# Shaping a minibinder against SarZ

The starting design was a 63-residue minibinder with two helices, set against a largely helical surface of SarZ, a bacterial helix-turn-helix transcriptional regulator. All structures and binding outcomes here were computed, and none came from an experiment.

Target sequence: MFPSKYKNDSEDSTGLLFMRTYNKWHTIIKNELKKLNITHPQFVVLTSLSYLSEKEKEVTQIMISKISGIDVMTISQILNLLEKNDFIKRKVHCKDTRAKSVFLTLKGRKTVEKSVPIVENIDEKFFGVLNTEENIFKNFLKKL

Starting binder sequence: HKSSFQDFASRGYQFLKILIKLLERELKEAEEKKKKDPENAEQYQKFIDFLKKQLKKLRKNLV

This is the structural model for those sequences.
Amino acid sequence: MFPSKYKNDSEDSTGLLFMRTYNKWHTIIKNELKKLNITHPQFVVLTSLSYLSEKEKEVTQIMISKISGIDVMTISQILNLLEKNDFIKRKVHCKDTRAKSVFLTLKGRKTVEKSVPIVENIDEKFFGVLNTEENIFKNFLKKL
Amino acid sequence: HKSSFQDFASRGYQFLKILIKLLERELKEAEEKKKKDPENAEQYQKFIDFLKKQLKKLRKNLV
């Protein structure tokens, strides 16, 4: 006797649903942020920098890494791209070997001001179908 | 309240990292199964190639 093991098709696969869900969300975000010449990770870094800048005298790469959850090596790569395209500047006069200060340019500030409501609206519509379950979903993501 | 926007802003990045780790694990498993089952190696290789293609696309989204 051979019990059936087939209870899933491609739509029931957690991994495939996860990938399809990510791709759907990311495509919407990417298309809108491309109009502002940034990627989603660049948006995360810019908004982290904007948030920290209102609360701290100086903002470092380590501080951005901690609040964004992006590792320091990737933060360094993202900041290089943002600086090349004039979204940020770094203060090279810092004497602490860990602490170069990062600043938004005027272009960077304007980009944050435009991109934040766009991303908030997309995320509200995309995750809003969860209604009262959205907080539980957030907690599941944090566990993974 | 101060962290709620920041949590929301970085959620998609964490989603991406988890997905990449999942697919890397599946890729490693598929490569081991190919070694253990040479008679089906071509089918495993097609799946391996698919996973590598998806990982290449996803990794572009890291920066």

The first helix made most of the contacts. Near its beginning, binder Phe5 rested against target Thr47, Val116 and Glu120. Farther along, binder Phe15, Leu16, Ile18, Leu19 and Leu22 covered a hydrophobic patch around target Phe18, Met19 and Tyr22. The second helix bordered that patch, and the binder's terminal Val63 hydrogen-bonded through its backbone to target Thr39 and Gln42.

## Design 1

Following the replacement of lysine 2 with glutamate, glutamine 14 with arginine and valine 63 with isoleucine, predicted binding was essentially unchanged. Binder Glu2 gained a backbone hydrogen bond to target Tyr51, while position 14 lost its bond to target Gly69. Binder Ile63 kept the terminal hydrogen bonds and exchanged target Leu81 for Gln77. The starting design remained the running best.

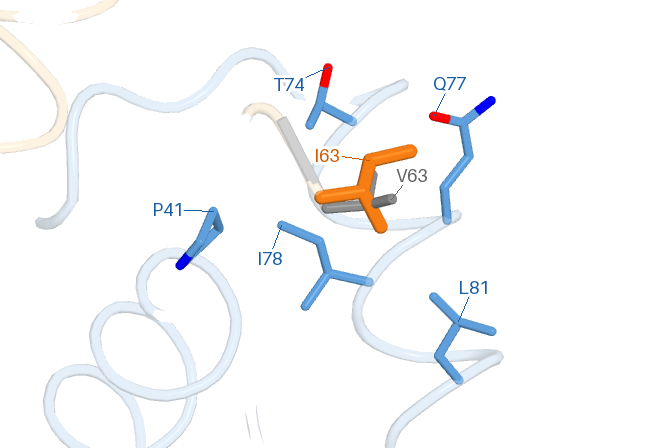
Valine 63 to isoleucine near target Gln77, Ile78 and Leu81, with the old side chain gray, the new one orange and target residues blue. Here and below, any dashes link polar atoms that lie close in one sampled model; the discussion ignores those that don't recur across predictions.

## Design 2

In terms of predicted binding, glutamine 6 to tyrosine, alanine 9 to phenylalanine and leucine 58 to methionine made the binder inferior to the running best. Binder Phe9 reached target Phe43, Thr47 and Val116, and binder Met58 added target Met19. However, hydrogen bonds to target Ser48, His40 and Tyr22 disappeared, perhaps outweighing the extra packing.

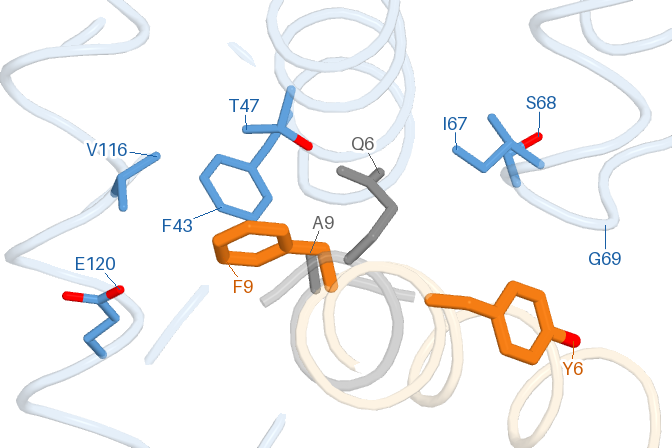
Alanine 9 to phenylalanine and glutamine 6 to tyrosine, with target Phe43, Thr47 and Ile67.

## Design 3

Judged against the running best, the variant with glutamine 6 to arginine, glutamine 14 to arginine and phenylalanine 15 to methionine had a firmer predicted hold. Binder Arg14 hydrogen-bonded to the backbone of target Leu141 and Lys142. The binder's flexible Met15 kept target Phe18 and Tyr22 while reaching Phe127 and Leu141, although position 6 lost its bond to target Ser48. No replacement could be credited alone, and all three were carried forward.

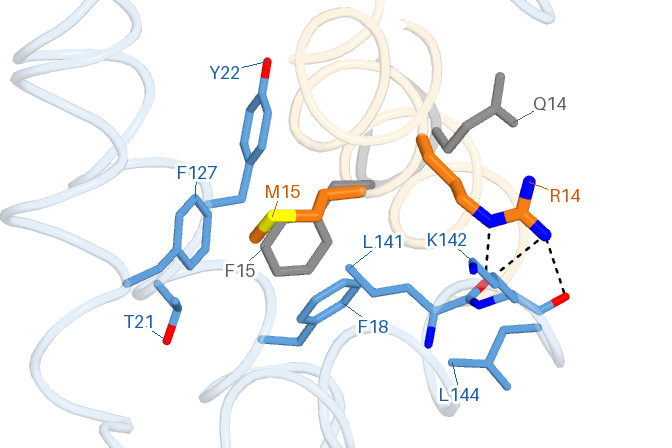
Phenylalanine 15 to methionine and glutamine 14 to arginine, with target Phe18, Phe127, Leu141 and Lys142.

## Design 4

Taken alone, tyrosine 13 to aspartate was predicted to give looser binding than the running best. The ring had lain against target Pro41 and Ile70, whereas aspartate only grazed the area. A short, charged side chain probably suited these nonpolar neighbors poorly.

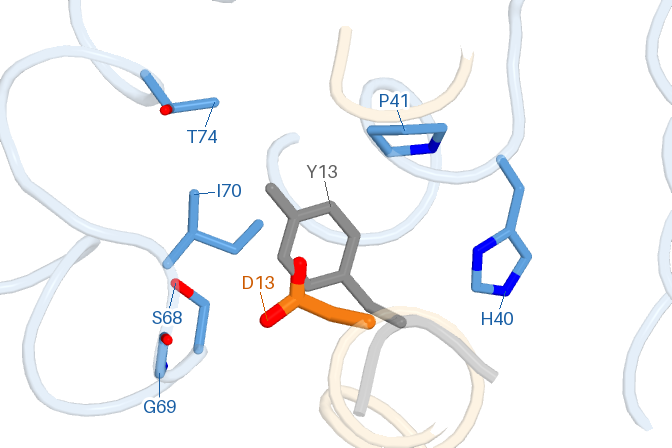
Tyrosine 13 to aspartate beside target Pro41 and Ile70.

## Design 5

With phenylalanine 5 to tyrosine, leucine 23 to proline and phenylalanine 47 to leucine, predicted binding weakened sharply. Binder Phe5 had contacted target Thr47 and Tyr51, and binder Phe47 had met target Pro3, but the variant could not be placed reliably. Proline lacks the amide hydrogen a helix needs and may have disrupted the first helix, though its effect was not isolated.

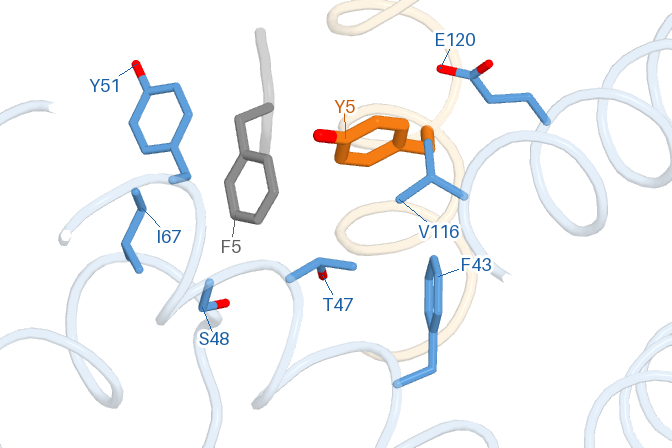
Phenylalanine 5 to tyrosine, overlaid on the earlier design's pose, near target Thr47 and Tyr51.

## Design 6

The variant combining phenylalanine 8 to arginine, serine 10 to alanine and arginine 14 to leucine was predicted to bind about as tightly as the running best, which was retained. Position 8 gave up packing against target Phe43 and Val119, and position 10 lost only marginal contacts. Binder Leu14 still met target Leu141 and Lys142, without hydrogen bonds. The contacts did not explain why these losses cost so little.

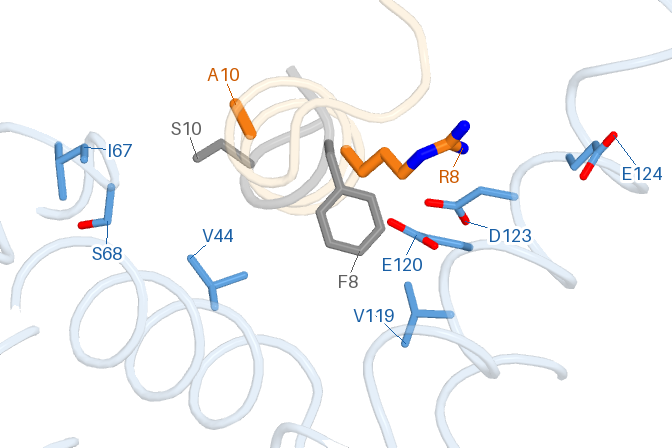
Phenylalanine 8 to arginine and serine 10 to alanine, with target Ser68, Val119 and Glu120.

## Design 7

Following the replacements lysine 46 to tyrosine, glutamine 54 to valine and valine 63 to leucine, the complex showed impaired binding in the prediction. Binder Tyr46 found no lasting partner, and binder Leu63 kept the terminal contacts while adding target Gln77. Binder Val54 largely withdrew from target Met19. That loss, or valine's low helix propensity, may have contributed.

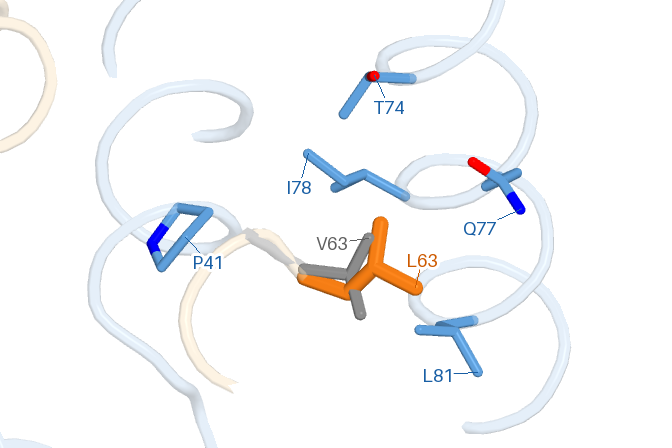
Valine 63 to leucine beside target Gln77, Ile78 and Leu81.

## Design 8

In terms of modelled binding, phenylalanine 5 to serine, glycine 12 to tryptophan and leucine 62 to isoleucine left the binder inferior to the running best. Binder Trp12 packed widely, including against target Tyr22, Trp25 and His26, but binder Asn61 lost its hold on target Tyr22 and His26. Binder Ser5 no longer covered target Thr47 and Tyr51, while position 62 stayed peripheral. The tryptophan may have displaced useful contacts or failed to offset the missing ring.

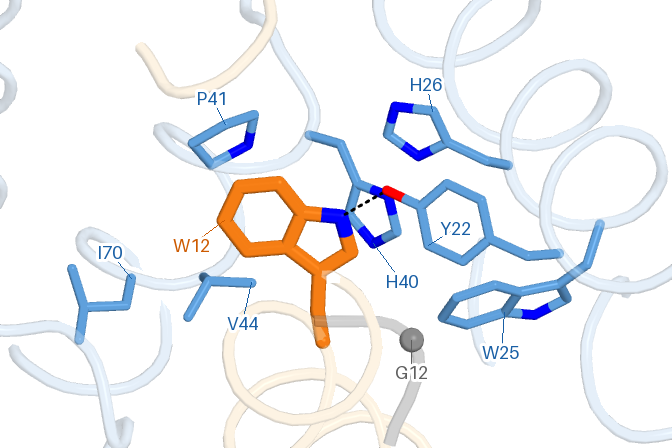
Glycine 12 to tryptophan among target Tyr22, Trp25, His26 and His40.

## Design 9

Judged against the running best, the serine 10 to alanine variant's predicted hold was neither firmer nor looser, and it was not kept. Both side chains merely brushed target Val44 and Ser68, suggesting that the hydroxyl mattered little at this stage.

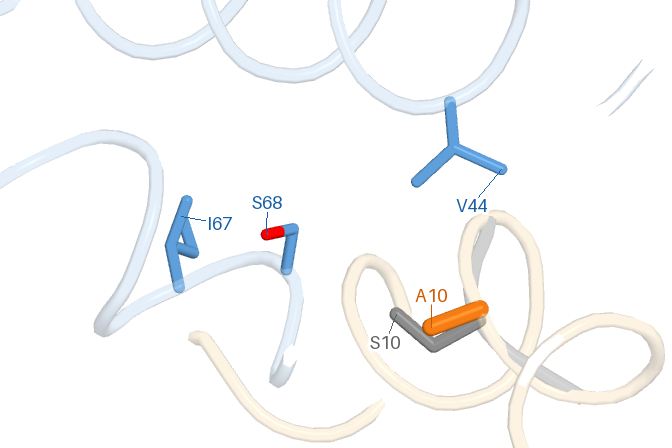
Serine 10 to alanine near target Val44, Ile67 and Ser68.

## Design 10

Taken together, phenylalanine 5 to serine, isoleucine 18 to methionine and valine 63 to threonine were predicted to bind the target far less tightly than the running best. Binder Met18 kept the same partners. Binder Ser5 again lost target Thr47 and Tyr51, meeting Glu120 instead, and binder Thr63 lost target Leu81. Making two hydrophobic contact points polar plausibly hurt.

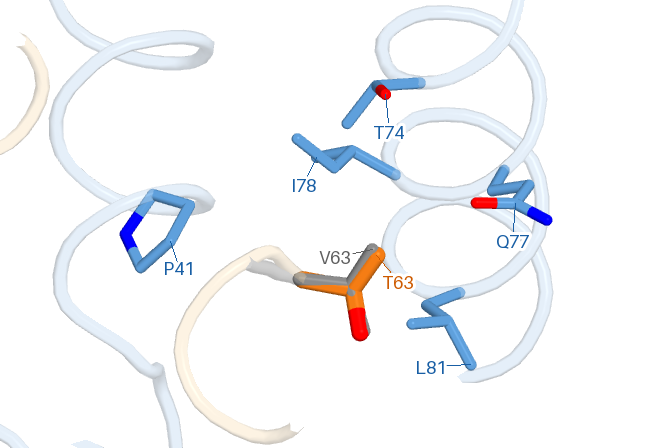
Valine 63 to threonine beside target Ile78 and Leu81.

## Design 11

With histidine 1 to serine, lysine 2 to valine and serine 3 to glutamate, predicted binding improved. This end of the binder had scarcely engaged the target. Now its first two residues made backbone hydrogen bonds to target Tyr51, and binder Glu3 formed a salt bridge with target Lys142. Binder Arg6 also gained bonds to the backbone of target Lys66 and Ile67. The segment seemed better anchored, and all three replacements were carried forward.

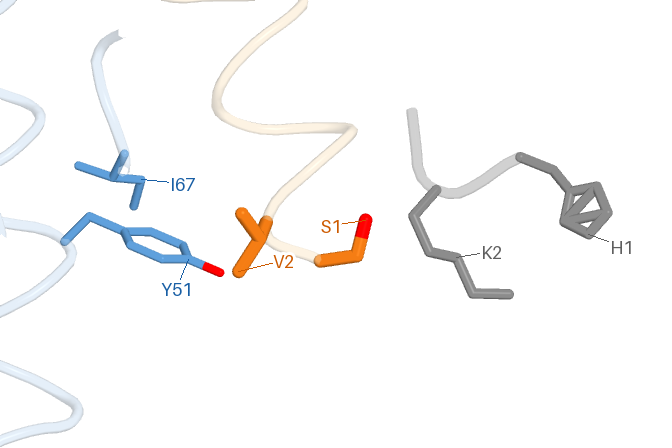
Lysine 2 to valine and histidine 1 to serine near target Tyr51 and Ile67, with the old binder overlaid on the new pose.

## Design 12

The leucine 62 to methionine variant was expected to bind about as tightly as the running best, and was not adopted. Either residue only skimmed target Pro41, Thr74 and Ile78, consistent with a position at the interface's edge.

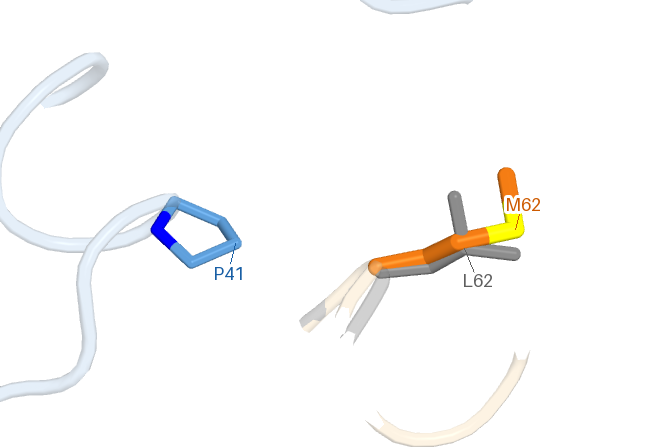
Leucine 62 to methionine near target Pro41.

## Design 13

Following serine 10 to aspartate, tyrosine 13 to phenylalanine and methionine 15 to valine, computed binding was greatly impaired. Position 10 lost a hydrogen bond it had by then formed with the backbone of target Ser68, and binder Phe13 exchanged target Pro41 for Thr74. Binder Val15 fell short of target Phe127 and Leu141. Lost hydrophobic reach was a plausible cause, though the three effects could not be separated.

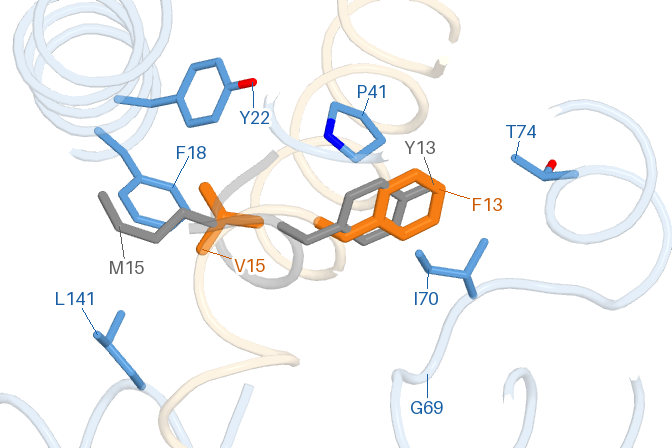
Methionine 15 to valine and tyrosine 13 to phenylalanine, with target Phe18, Tyr22, Ile70 and Leu141.

## Design 14

In terms of predicted binding, lysine 46 to glutamine left the binder on par with the running best. Neither residue engaged the target consistently, which probably explained the tie, and lysine stayed.

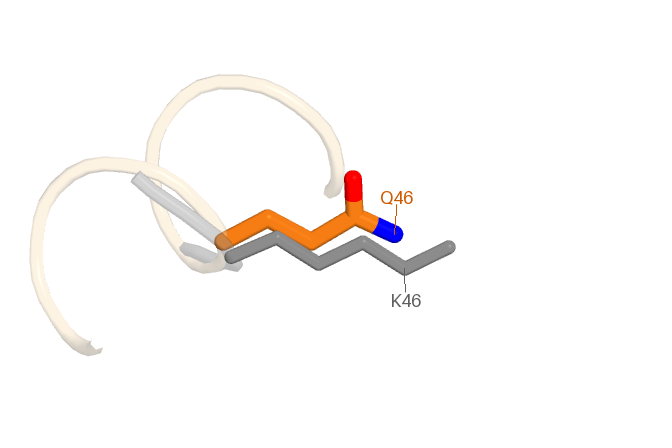
Lysine 46 to glutamine, with no target residue near enough to draw.

## Design 15

Judged against the running best, the glutamate 3 to aspartate variant had much the same predicted hold. The shorter side chain lost the salt bridge to target Lys142, suggesting that this pairing was not the main source of the gain in design 11. Glutamate was retained.

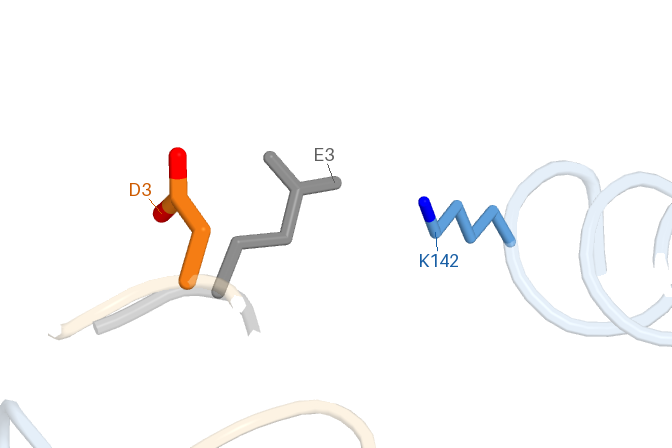
Glutamate 3 to aspartate near target Lys142.

## Design 16

Taken alone, leucine 19 to alanine was predicted to give far tighter binding than the running best, and it was carried forward. Binder Ala19 kept target Phe18 and Met19 but released Tyr22. Farther along, binder Leu23 now packed against target Gly15 and Met19, and binder Glu26 hydrogen-bonded to target Ser13. The small, helix-favoring alanine probably let the helix settle closer.

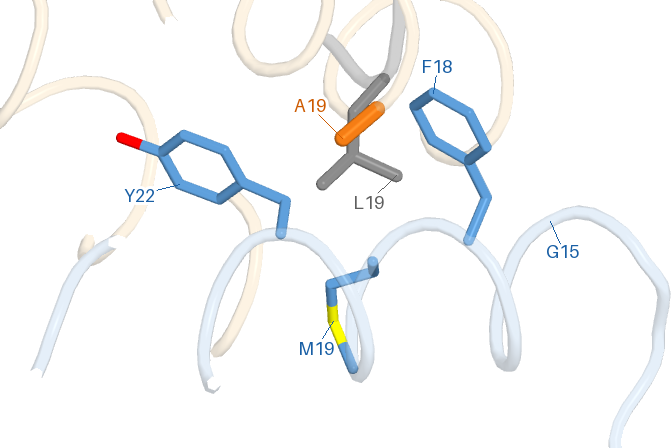
Leucine 19 to alanine among target Gly15, Phe18, Met19 and Tyr22.

## The overall best and what SarZ wants

Design 16 was the overall best, with a confidently modelled interface and far better predicted binding than the start. It combined the replacements of designs 3, 11 and 16.

Final binder sequence: SVESFRDFASRGYRMLKIAIKLLERELKEAEEKKKKDPENAEQYQKFIDFLKKQLKKLRKNLV

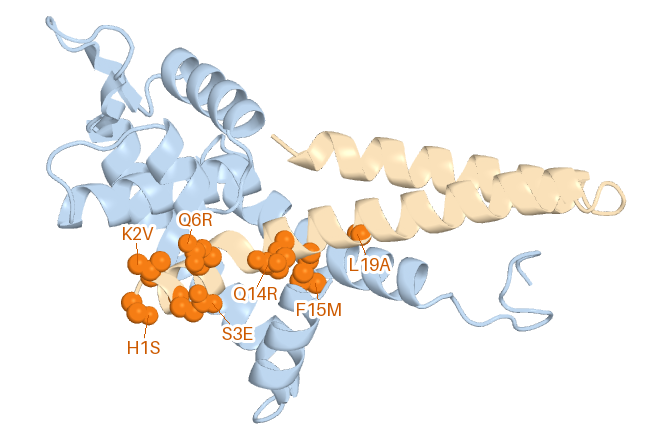
The final complex, with the target pale blue, the binder pale orange and side chains that differ from the start as orange spheres.

The predictions favored a first helix seated closely over target Phe18, Met19 and Tyr22. Single replacements gave the clearest lessons: small alanine over leucine at binder position 19, and aromatic tyrosine over aspartate at 13.

Grouped replacements pointed more tentatively to phenylalanine at binder position 5, a long, flexible hydrophobic residue at 15, a nonpolar residue at 63 and an amino terminus bonded to target Tyr51. Binder positions 3, 10, 46 and 62 tolerated modest single changes.

The predictions disfavored designs that put proline within the first helix or small polar residues at hydrophobic contacts. Designs with bulky rings at binder positions 9 or 12 also fared worse despite new packing, so close fit appeared to matter more than side-chain size.